# A minibinder against a Sphingomonas DUF6265 protein

The starting design is a 69-residue minibinder that sits across the strands and loops of a DUF6265 domain-containing protein from Sphingomonas.

Target: MLLFLAPLLFDAQTPDLGWLVGHWCTEPKNGGVTCENWAPMQGGAMRGTGTSEKAGKVTANEAMTILISDSGVVFHAEPANQPPADFRAVKLDAAARSVTFEDATHDYPQRVRYWREGEALLAEISLADGSQARRWRFQRVK

Starting design: MRLLIIPLPNMRKGLGAILIYNLDTGEAILIVYDPDGLSEDEDDDDDKITVVPVPPKRVKQRLEAEAAQ

This is the structural model for those sequences.
Amino acid sequence: MLLFLAPLLFDAQTPDLGWLVGHWCTEPKNGGVTCENWAPMQGGAMRGTGTSEKAGKVTANEAMTILISDSGVVFHAEPANQPPADFRAVKLDAAARSVTFEDATHDYPQRVRYWREGEALLAEISLADGSQARRWRFQRVK
Amino acid sequence: MRLLIIPLPNMRKGLGAILIYNLDTGEAILIVYDPDGLSEDEDDDDDKITVVPVPPKRVKQRLEAEAAQ
């Protein structure tokens, strides 16, 4: 009985993205900083915000949502003054604390990845094949 | 040659982008850059520029969106 309870009671397809929750900022570089804030899952969604600043001025901001539904997991980005963009999860690995979202119909980026390395959070964007990658290494802000 | 140059505001995480459309050939590229040097790339090149071709149908969509403004 217990073997049937474990797999049936635990939906292995339900992603655990708790490792993403927090307030995260890069080390300052060139007088600038990028930060993301990720709220806990609530109602099938994780809400996020992203900002970049240089010399005390906000140079970018966006709202983000990770949506979990029967049709899959979607990264939804709403950059300020830009059309929203959606990327579907193609790899989710809670044990590796990693998630990969893709949409090859975008010009750039086509892939968005988040993962943990120790206490750090990494974000990466790239083309779908992983080329033209750009990364942000975040530390948790107390 | 004749080029249409369209800056794109407010890319994710402080990146900048420019759409360049060649009016004579119909070819287009998207140039992505990091004006504030806030990201890390694979080569640690602060001056990295990403050049991506833009398919004709997305060029049309972008030009129509720009004209509607």
């Amino acid at each position: 009985m217990l073997l049937f309870l474990a797999p049936l009671l635990f939906d292995a397809q339900t992603p655990d993205l708790g490792w993403l929750v927090g307030h995260w900022c890069t080390e300052p570089k060139n007088g600038g900083v990028t930060c993301e804030n990720w709220a806990p899952m609530q109602g099938g969604a994780m809400r996020g915000t992203g900002t970049s600043e240089k010399a005390g001025k906000v140079t970018a901001n966006e709202a983000m949502t990770i949506l979990i539904s029967d049709s899959g997991v979607v990264f939804h980005a709403e950059p300020a003054n830009q059309p929203p963009a959606d990327f579907r999860a193609v790899k989710l690995d809670a044990a590796a604390r990693s998630v990969t979202f893709e949409d090859a119909t975008h010009d750039y980026p086509q892939r968005v990845r988040y993962w943990r390395e120790g206490e750090a959070l990494l974000a990466e964007i790239s083309l779908a094949d992983g080329s033209q990658a750009r990364r942000w290494r975040f530390q948790r802000v107390k | 040659m004749r080029l249409l140059i369209i800056p794109l505001p407010n890319m994710r995480k402080g990146l900048g982008a420019i759409l360049i459309y060649n009016l004579d050939t119909g070819e287009a590229i998207l140039i992505v850059y990091d004006p504030d040097g806030l990201s890390e790339d694979e080569d640690d090149d602060d001056d990295k520029i990403t050049v991506v071709p833009v398919p004709p149908k997305r060029v049309k969509q972008r030009l129509e969106a720009e004209a509607a403004q």

One binder loop sets R12 and K13 against target E36 and E62, and L15 against target I125, R134 and W136. A second loop, residues 36–49, follows target residues 133–136 and reaches target K29. The binder's strands meet target Y108 and Q132, while its helix pairs R58 and R62 with target D107.

All structures and binding outcomes here are computed, and none is confirmed by measurement. Each mutant is compared with the parent, the best design so far. Residues belong to the binder unless labelled as the target's.

## The fourth strand and the two loops

Computed against the parent, I49->D + T50->A is strongly negative for binding. I49 only grazes the target in the parent, while T50 hydrogen-bonds to target Q132. The mutant cannot be placed reliably, so the lost hydroxyl and the added charge both remain possible causes.

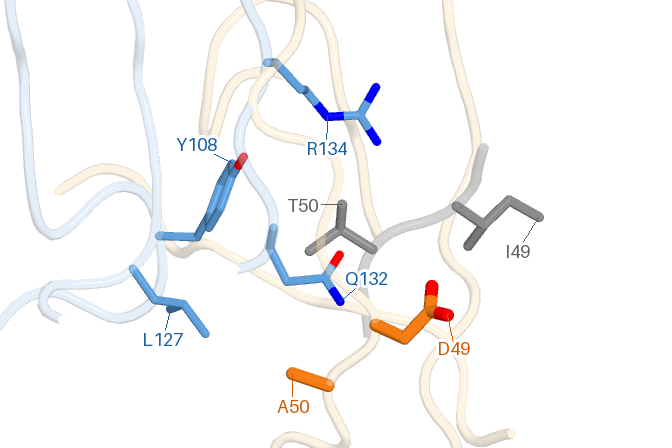
I49->D + T50->A laid onto the parent's pose near target Y108, Q132 and R134, with old side chains gray, new ones orange and target residues blue. These views use one predicted model apiece and draw its polar contacts as dashes; a bond that most other predictions lack is treated as absent in the text.

Carrying L15->P + E40->D, the modelled complex appears far less stable than the parent's. L15 normally rests on target I125, R134 and W136, and E40 pairs its backbone with that of target R135. No dependable arrangement emerges for the mutant. Proline may distort the first loop, but the shorter acid could also contribute.

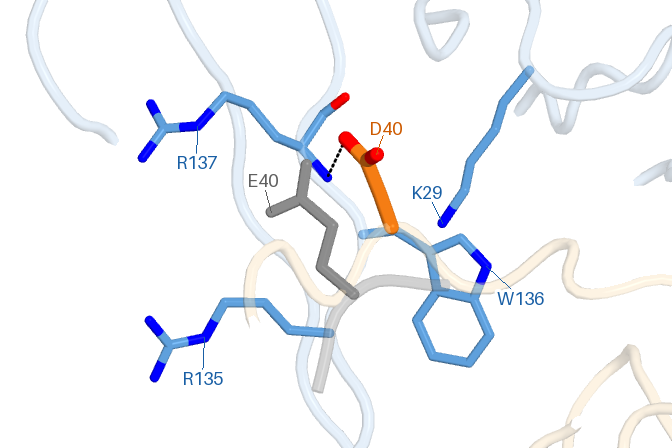
E40->D beside target R135, W136 and R137.

G14->Y + L15->D is predicted to weaken affinity greatly. It puts a bulky ring where G14 skims target A60, and a charge where L15 makes nonpolar contact. Either could be disruptive, and the mutant's position on the target is uncertain.

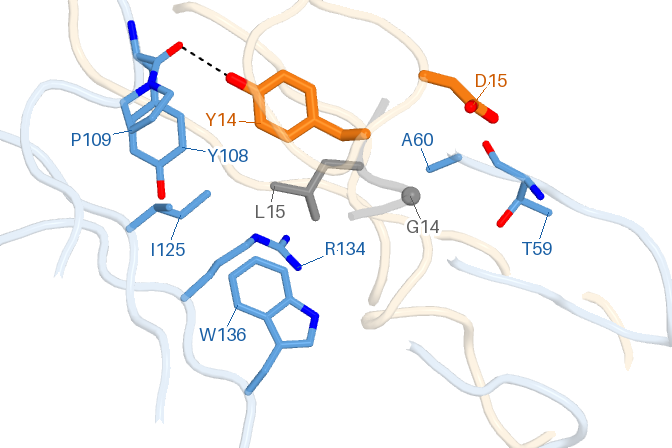
G14->Y + L15->D near target A60, I125, R134 and W136.

The V52->A mutant, set against the parent, is predicted to be a roughly equivalent binder. On the fourth strand, valine only brushes target L127, and alanine settles against target Q132. Backbone hydrogen bonds are both gained and lost nearby, perhaps balancing out. The starting design remains the parent.

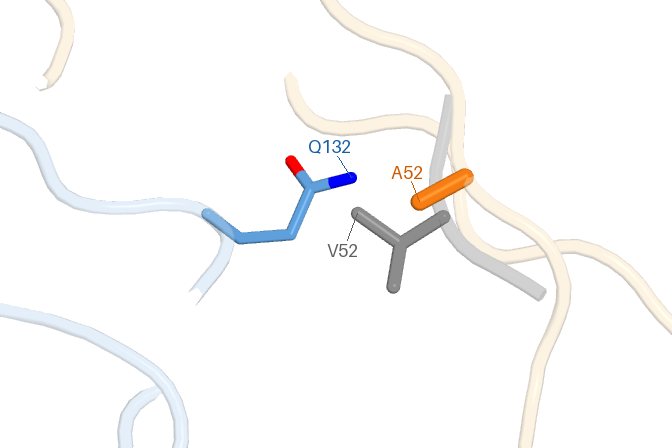
V52->A beside target Q132, with the parent laid onto the mutant's pose.

## Loop contacts around target W136 and Q82

For N10->G + S39->A, the computed outcome is positive for binding, and this mutant becomes the parent. A39 keeps serine's backbone hydrogen bond to target K29 and its contact with target W136, though not with target R134. Position 10 stays marginal, near target Q82, while V52 gains contact with target D107 and L127. A methyl group may suit the tryptophan ring better than a hydroxyl does, but this pair cannot assign the credit.

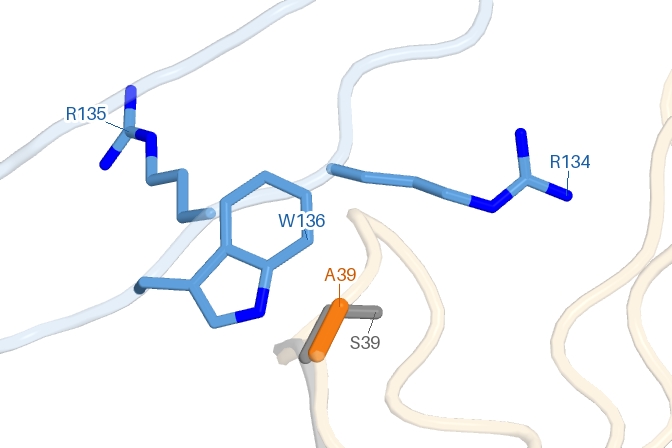
S39->A beside target R134, R135 and W136.

With L15->D alone, the predicted complex appears much less stable than the parent's. Leucine lies along target R134 in this parent, and the aspartate mutant has no trustworthy placement. Despite the nearby positive charge, the site seems to need a nonpolar side chain, probably because burying a carboxylate strips away its water.

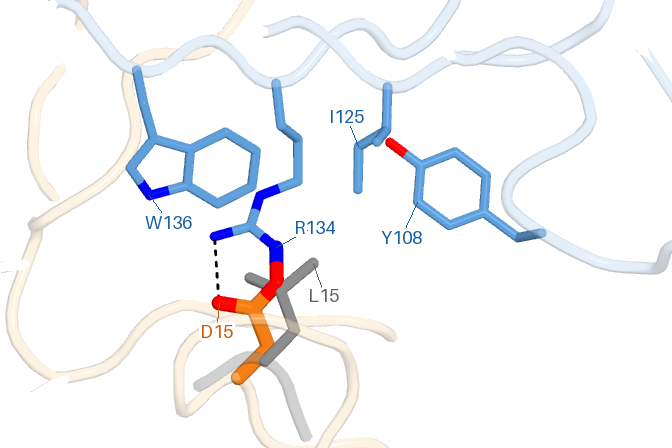
L15->D among target Y108, I125, R134 and W136.

G10->N + K57->E leaves predicted affinity about as it is and is not kept. The restored asparagine lightly touches target T59 and residues 79–82, and helix position 57 makes no lasting contact with either charge. This suggests that A39 supplies most of the earlier gain.

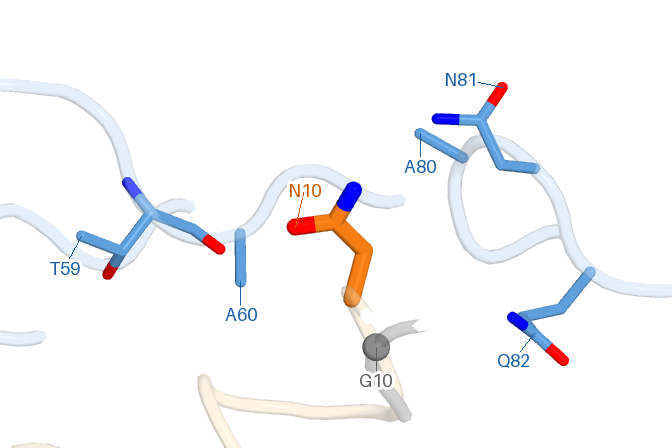
G10->N near target T59, A80, N81 and Q82.

The M11->Q + E42->A mutant is expected to bind about as well as the parent, which stays. Methionine skims target Q82 and Y108, and glutamine skims target A60 and Q82. Neither residue at 42 engages the target steadily, so there is apparently little to lose.

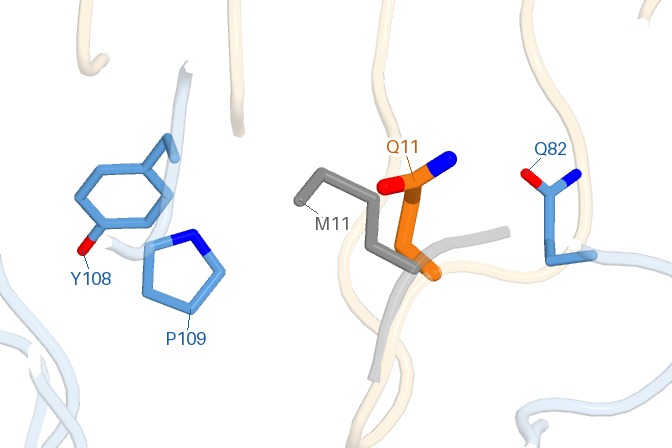
M11->Q near target Q82, Y108 and P109.

## The second loop, by target N30 and residues 132–137

Computed against the parent, K48->R is strongly negative for binding. Lysine lies against target Q132 and hydrogen-bonds to the backbone of target A133. Arginine gives up both and ends up near target K54, a like charge. Keeping the charge is evidently not enough, and the broader guanidinium group may not fit where lysine does.

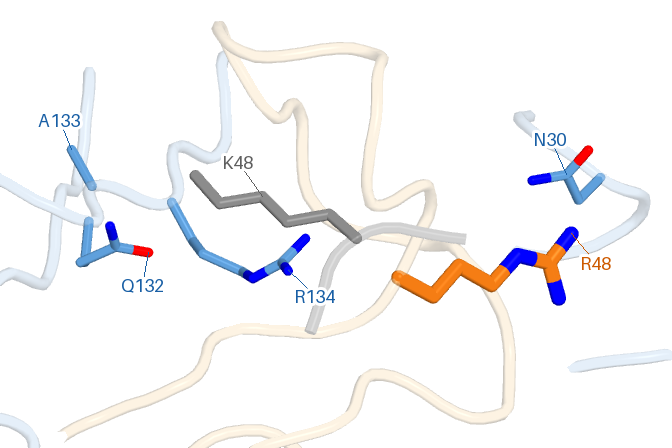
K48->R near target N30, Q132, A133 and R134.

Carrying E40->Y, the modelled complex appears far less stable. The backbone hydrogen bond to target R135 survives, but glutamate's packing against that residue is gone, as is the salt bridge from K13 to target E62. An acid plausibly suits this arginine-rich strand better than an aromatic ring.

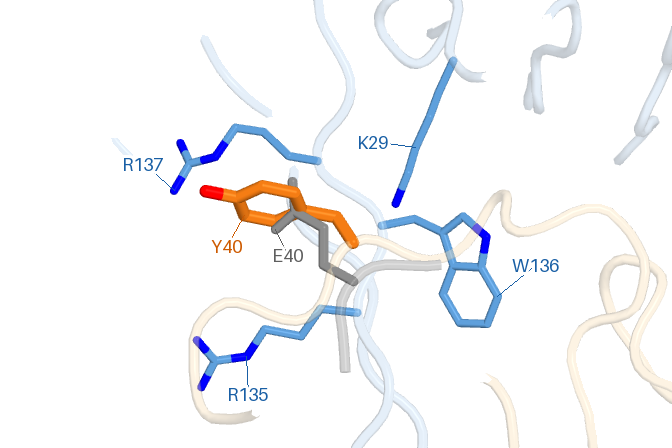
E40->Y beside target K29, R135 and R137.

G37->H + D46->S weakens predicted affinity. In the parent, both D46 and the G37 backbone hydrogen-bond to target N30. Their replacements make only glancing contacts, and L38 leaves target G32. The lost bonds may explain the decline, though neither change is tested alone.

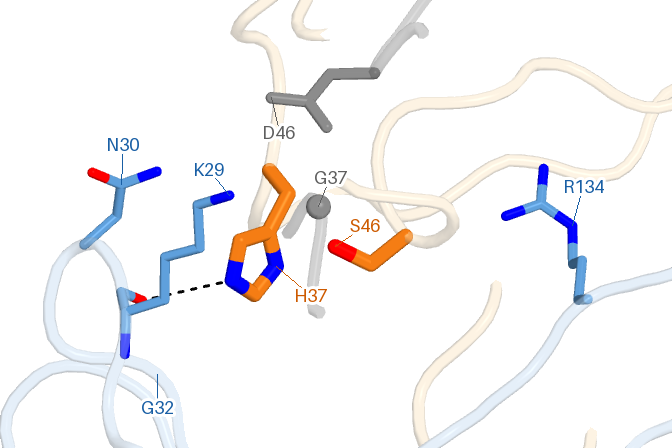
G37->H + D46->S near target K29, N30, G32 and R134.

## The first loop, by target E62 and residues 79–82

Set against the parent, the G10->D mutant is modelled as an equivalent binder and is not kept. Aspartate touches and hydrogen-bonds to target N81, whereas glycine just reaches target Q82. The new bond may merely replace one to water.

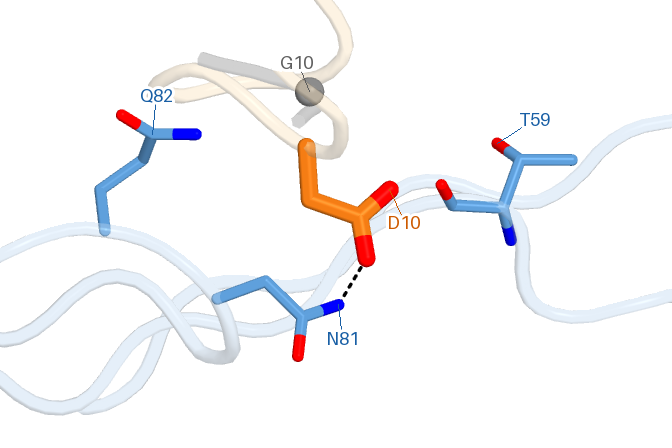
G10->D beside target T59, N81 and Q82.

For R12->P, the computed outcome is strongly positive for binding, and this mutant becomes the parent. Proline loses arginine's salt bridge to target E62 and its contact with target F75, but still nestles against target E62 and P79. The G14 backbone gains a hydrogen bond to target S52. Proline restricts the backbone and may hold the loop in a shape that fits, outweighing the lost charge pair.

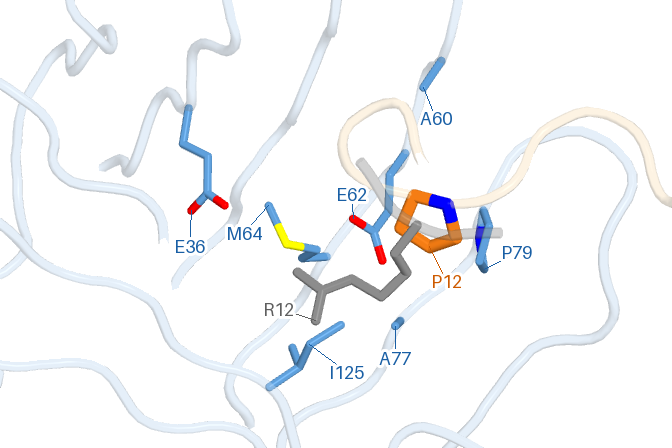
R12->P among target E36, E62, M64 and P79.

With M11->P, the predicted complex appears much less stable than the new parent's. Methionine now rests on target Q82, whereas proline meets target Y108. P12 leaves target P79, G14 loses its bond to target S52, and L15 comes off target W136. Consecutive prolines probably force the loop into a different shape.

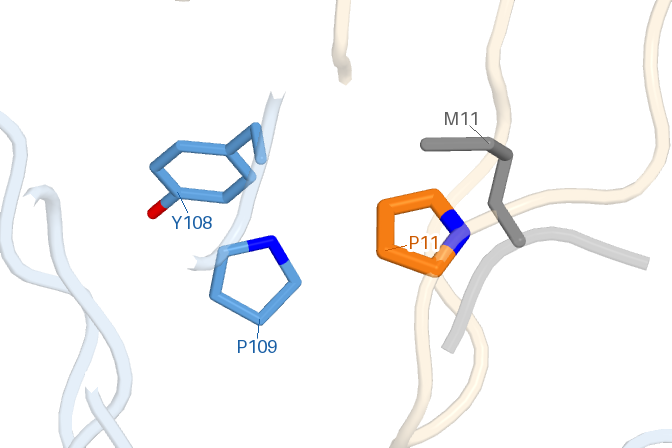
M11->P near target Y108 and P109, with the parent laid onto the mutant's pose.

K13->V + V54->A is expected to weaken affinity sharply. In the parent, K13 forms a salt bridge with target E36 and lies against target W136, while V54 touches target D107. The mutant cannot be positioned with confidence. Valine cannot form that bridge, but trimming V54 may matter too.

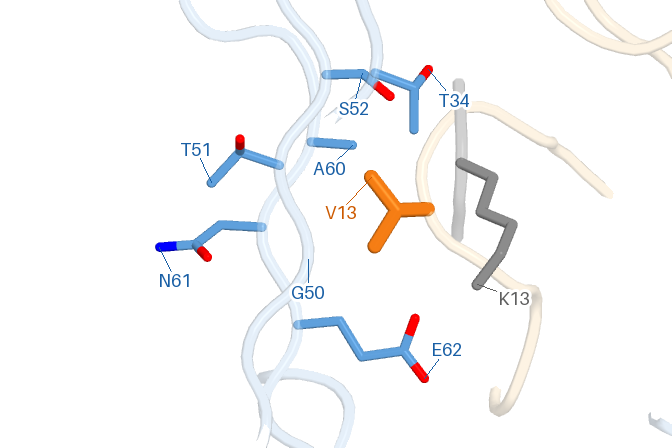
K13->V near target T34, S52, A60 and E62.

## Both loops and the helical end

The D46->E mutant is predicted to bind about as well as the parent and is not kept. D46 no longer bonds to target N30 in this parent and only grazes target K29. Glutamate keeps the charge and finds no steady partner.

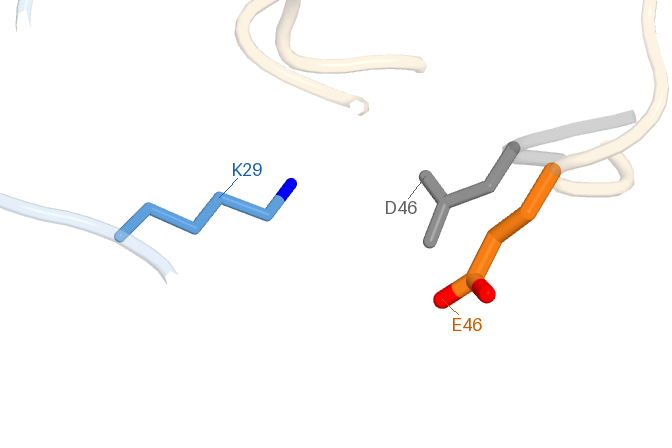
D46->E near target K29.

Computed against the parent, A39->R + R62->V is strongly negative for binding. R39 still meets target W136, but V62 loses the salt bridge to target D107 and the hydrogen bond to target Q82. P12 also leaves target E62 and P79. Crowding at 39, a loosened helix, or both could be responsible.

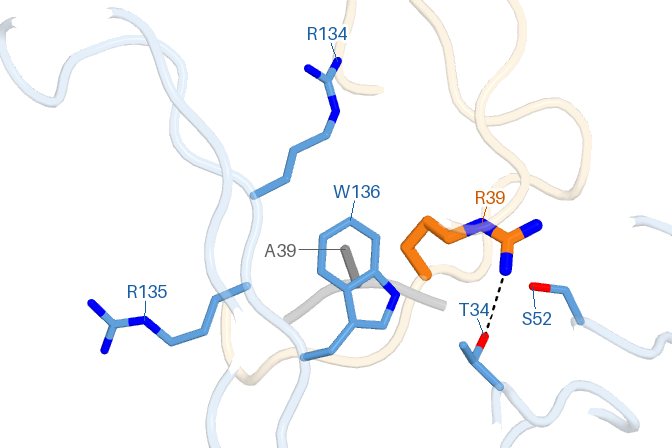
A39->R near target T34, S52, R134 and W136.

Carrying G14->L + Q69->K, the modelled complex appears far less stable. The parent's G14 backbone bonds to target S52, and its terminal Q69 bonds to the backbone of target N81. Leucine may crowd the loop, but the mutant has no reliable placement and the two effects cannot be separated.

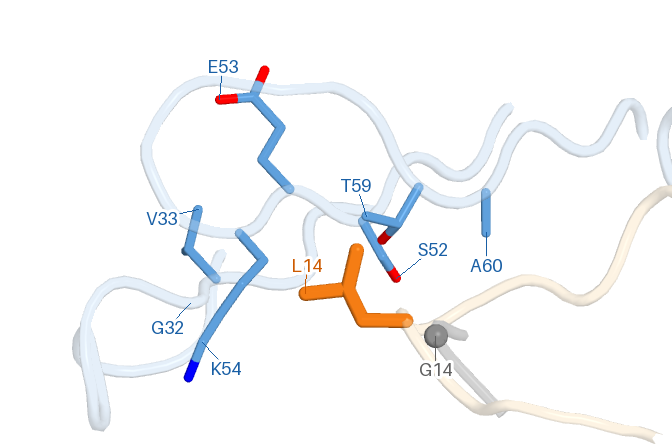
G14->L laid onto the parent's pose near target S52, K54, T59 and A60.

A39->D greatly weakens predicted affinity. Alanine's contact with target W136 disappears, and aspartate finds no replacement. The first loop shifts too, taking M11 off target Q82 and P12 off target E62 and P79. A carboxylate is probably a poor partner for the tryptophan ring.

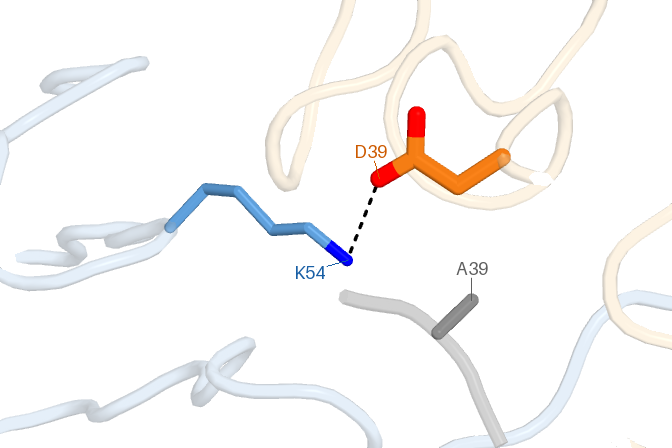
A39->D near target K54, with the parent laid onto the mutant's pose.

## The interface as a whole

The best design of the series carries N10->G + R12->P + S39->A. It is predicted to bind far better than the starting design, and its interface is modelled with confidence.

Final design: MRLLIIPLPGMPKGLGAILIYNLDTGEAILIVYDPDGLAEDEDDDDDKITVVPVPPKRVKQRLEAEAAQ

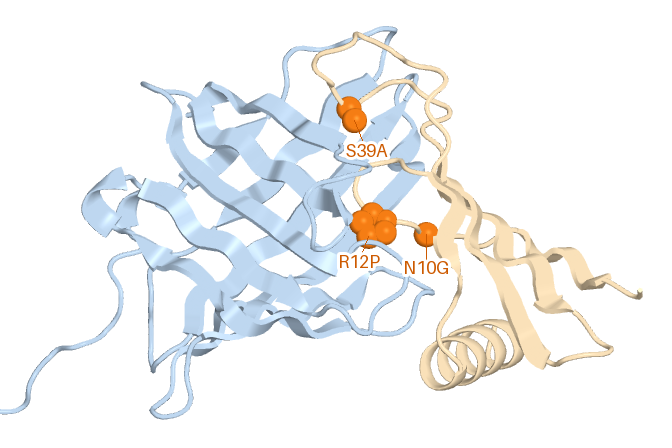
The final complex, with the target pale blue, the binder pale orange and side chains that differ from the start as orange spheres.

In the first loop, the predictions favor proline at 12, against target E62 and P79, and a nonpolar leucine at 15, against target R134 and W136. In the second, they favor a small alanine at 39 on target W136, glutamate at 40 beside target R135 and R137, and lysine at 48 reaching the backbone of target A133.

They also favor keeping the glycines at 14 and 37, K13 for target E36, T50 for target Q132, and V54 and R62 for target D107, though this evidence comes only from paired changes. Positions 10, 42, 52 and 57 tolerate the changes tried, and position 11 accepts glutamine in the R12 background.

The clearest things to avoid, by these predictions, are aspartate at 15 or 39, proline at 11 next to P12, tyrosine at 40 and arginine at 48.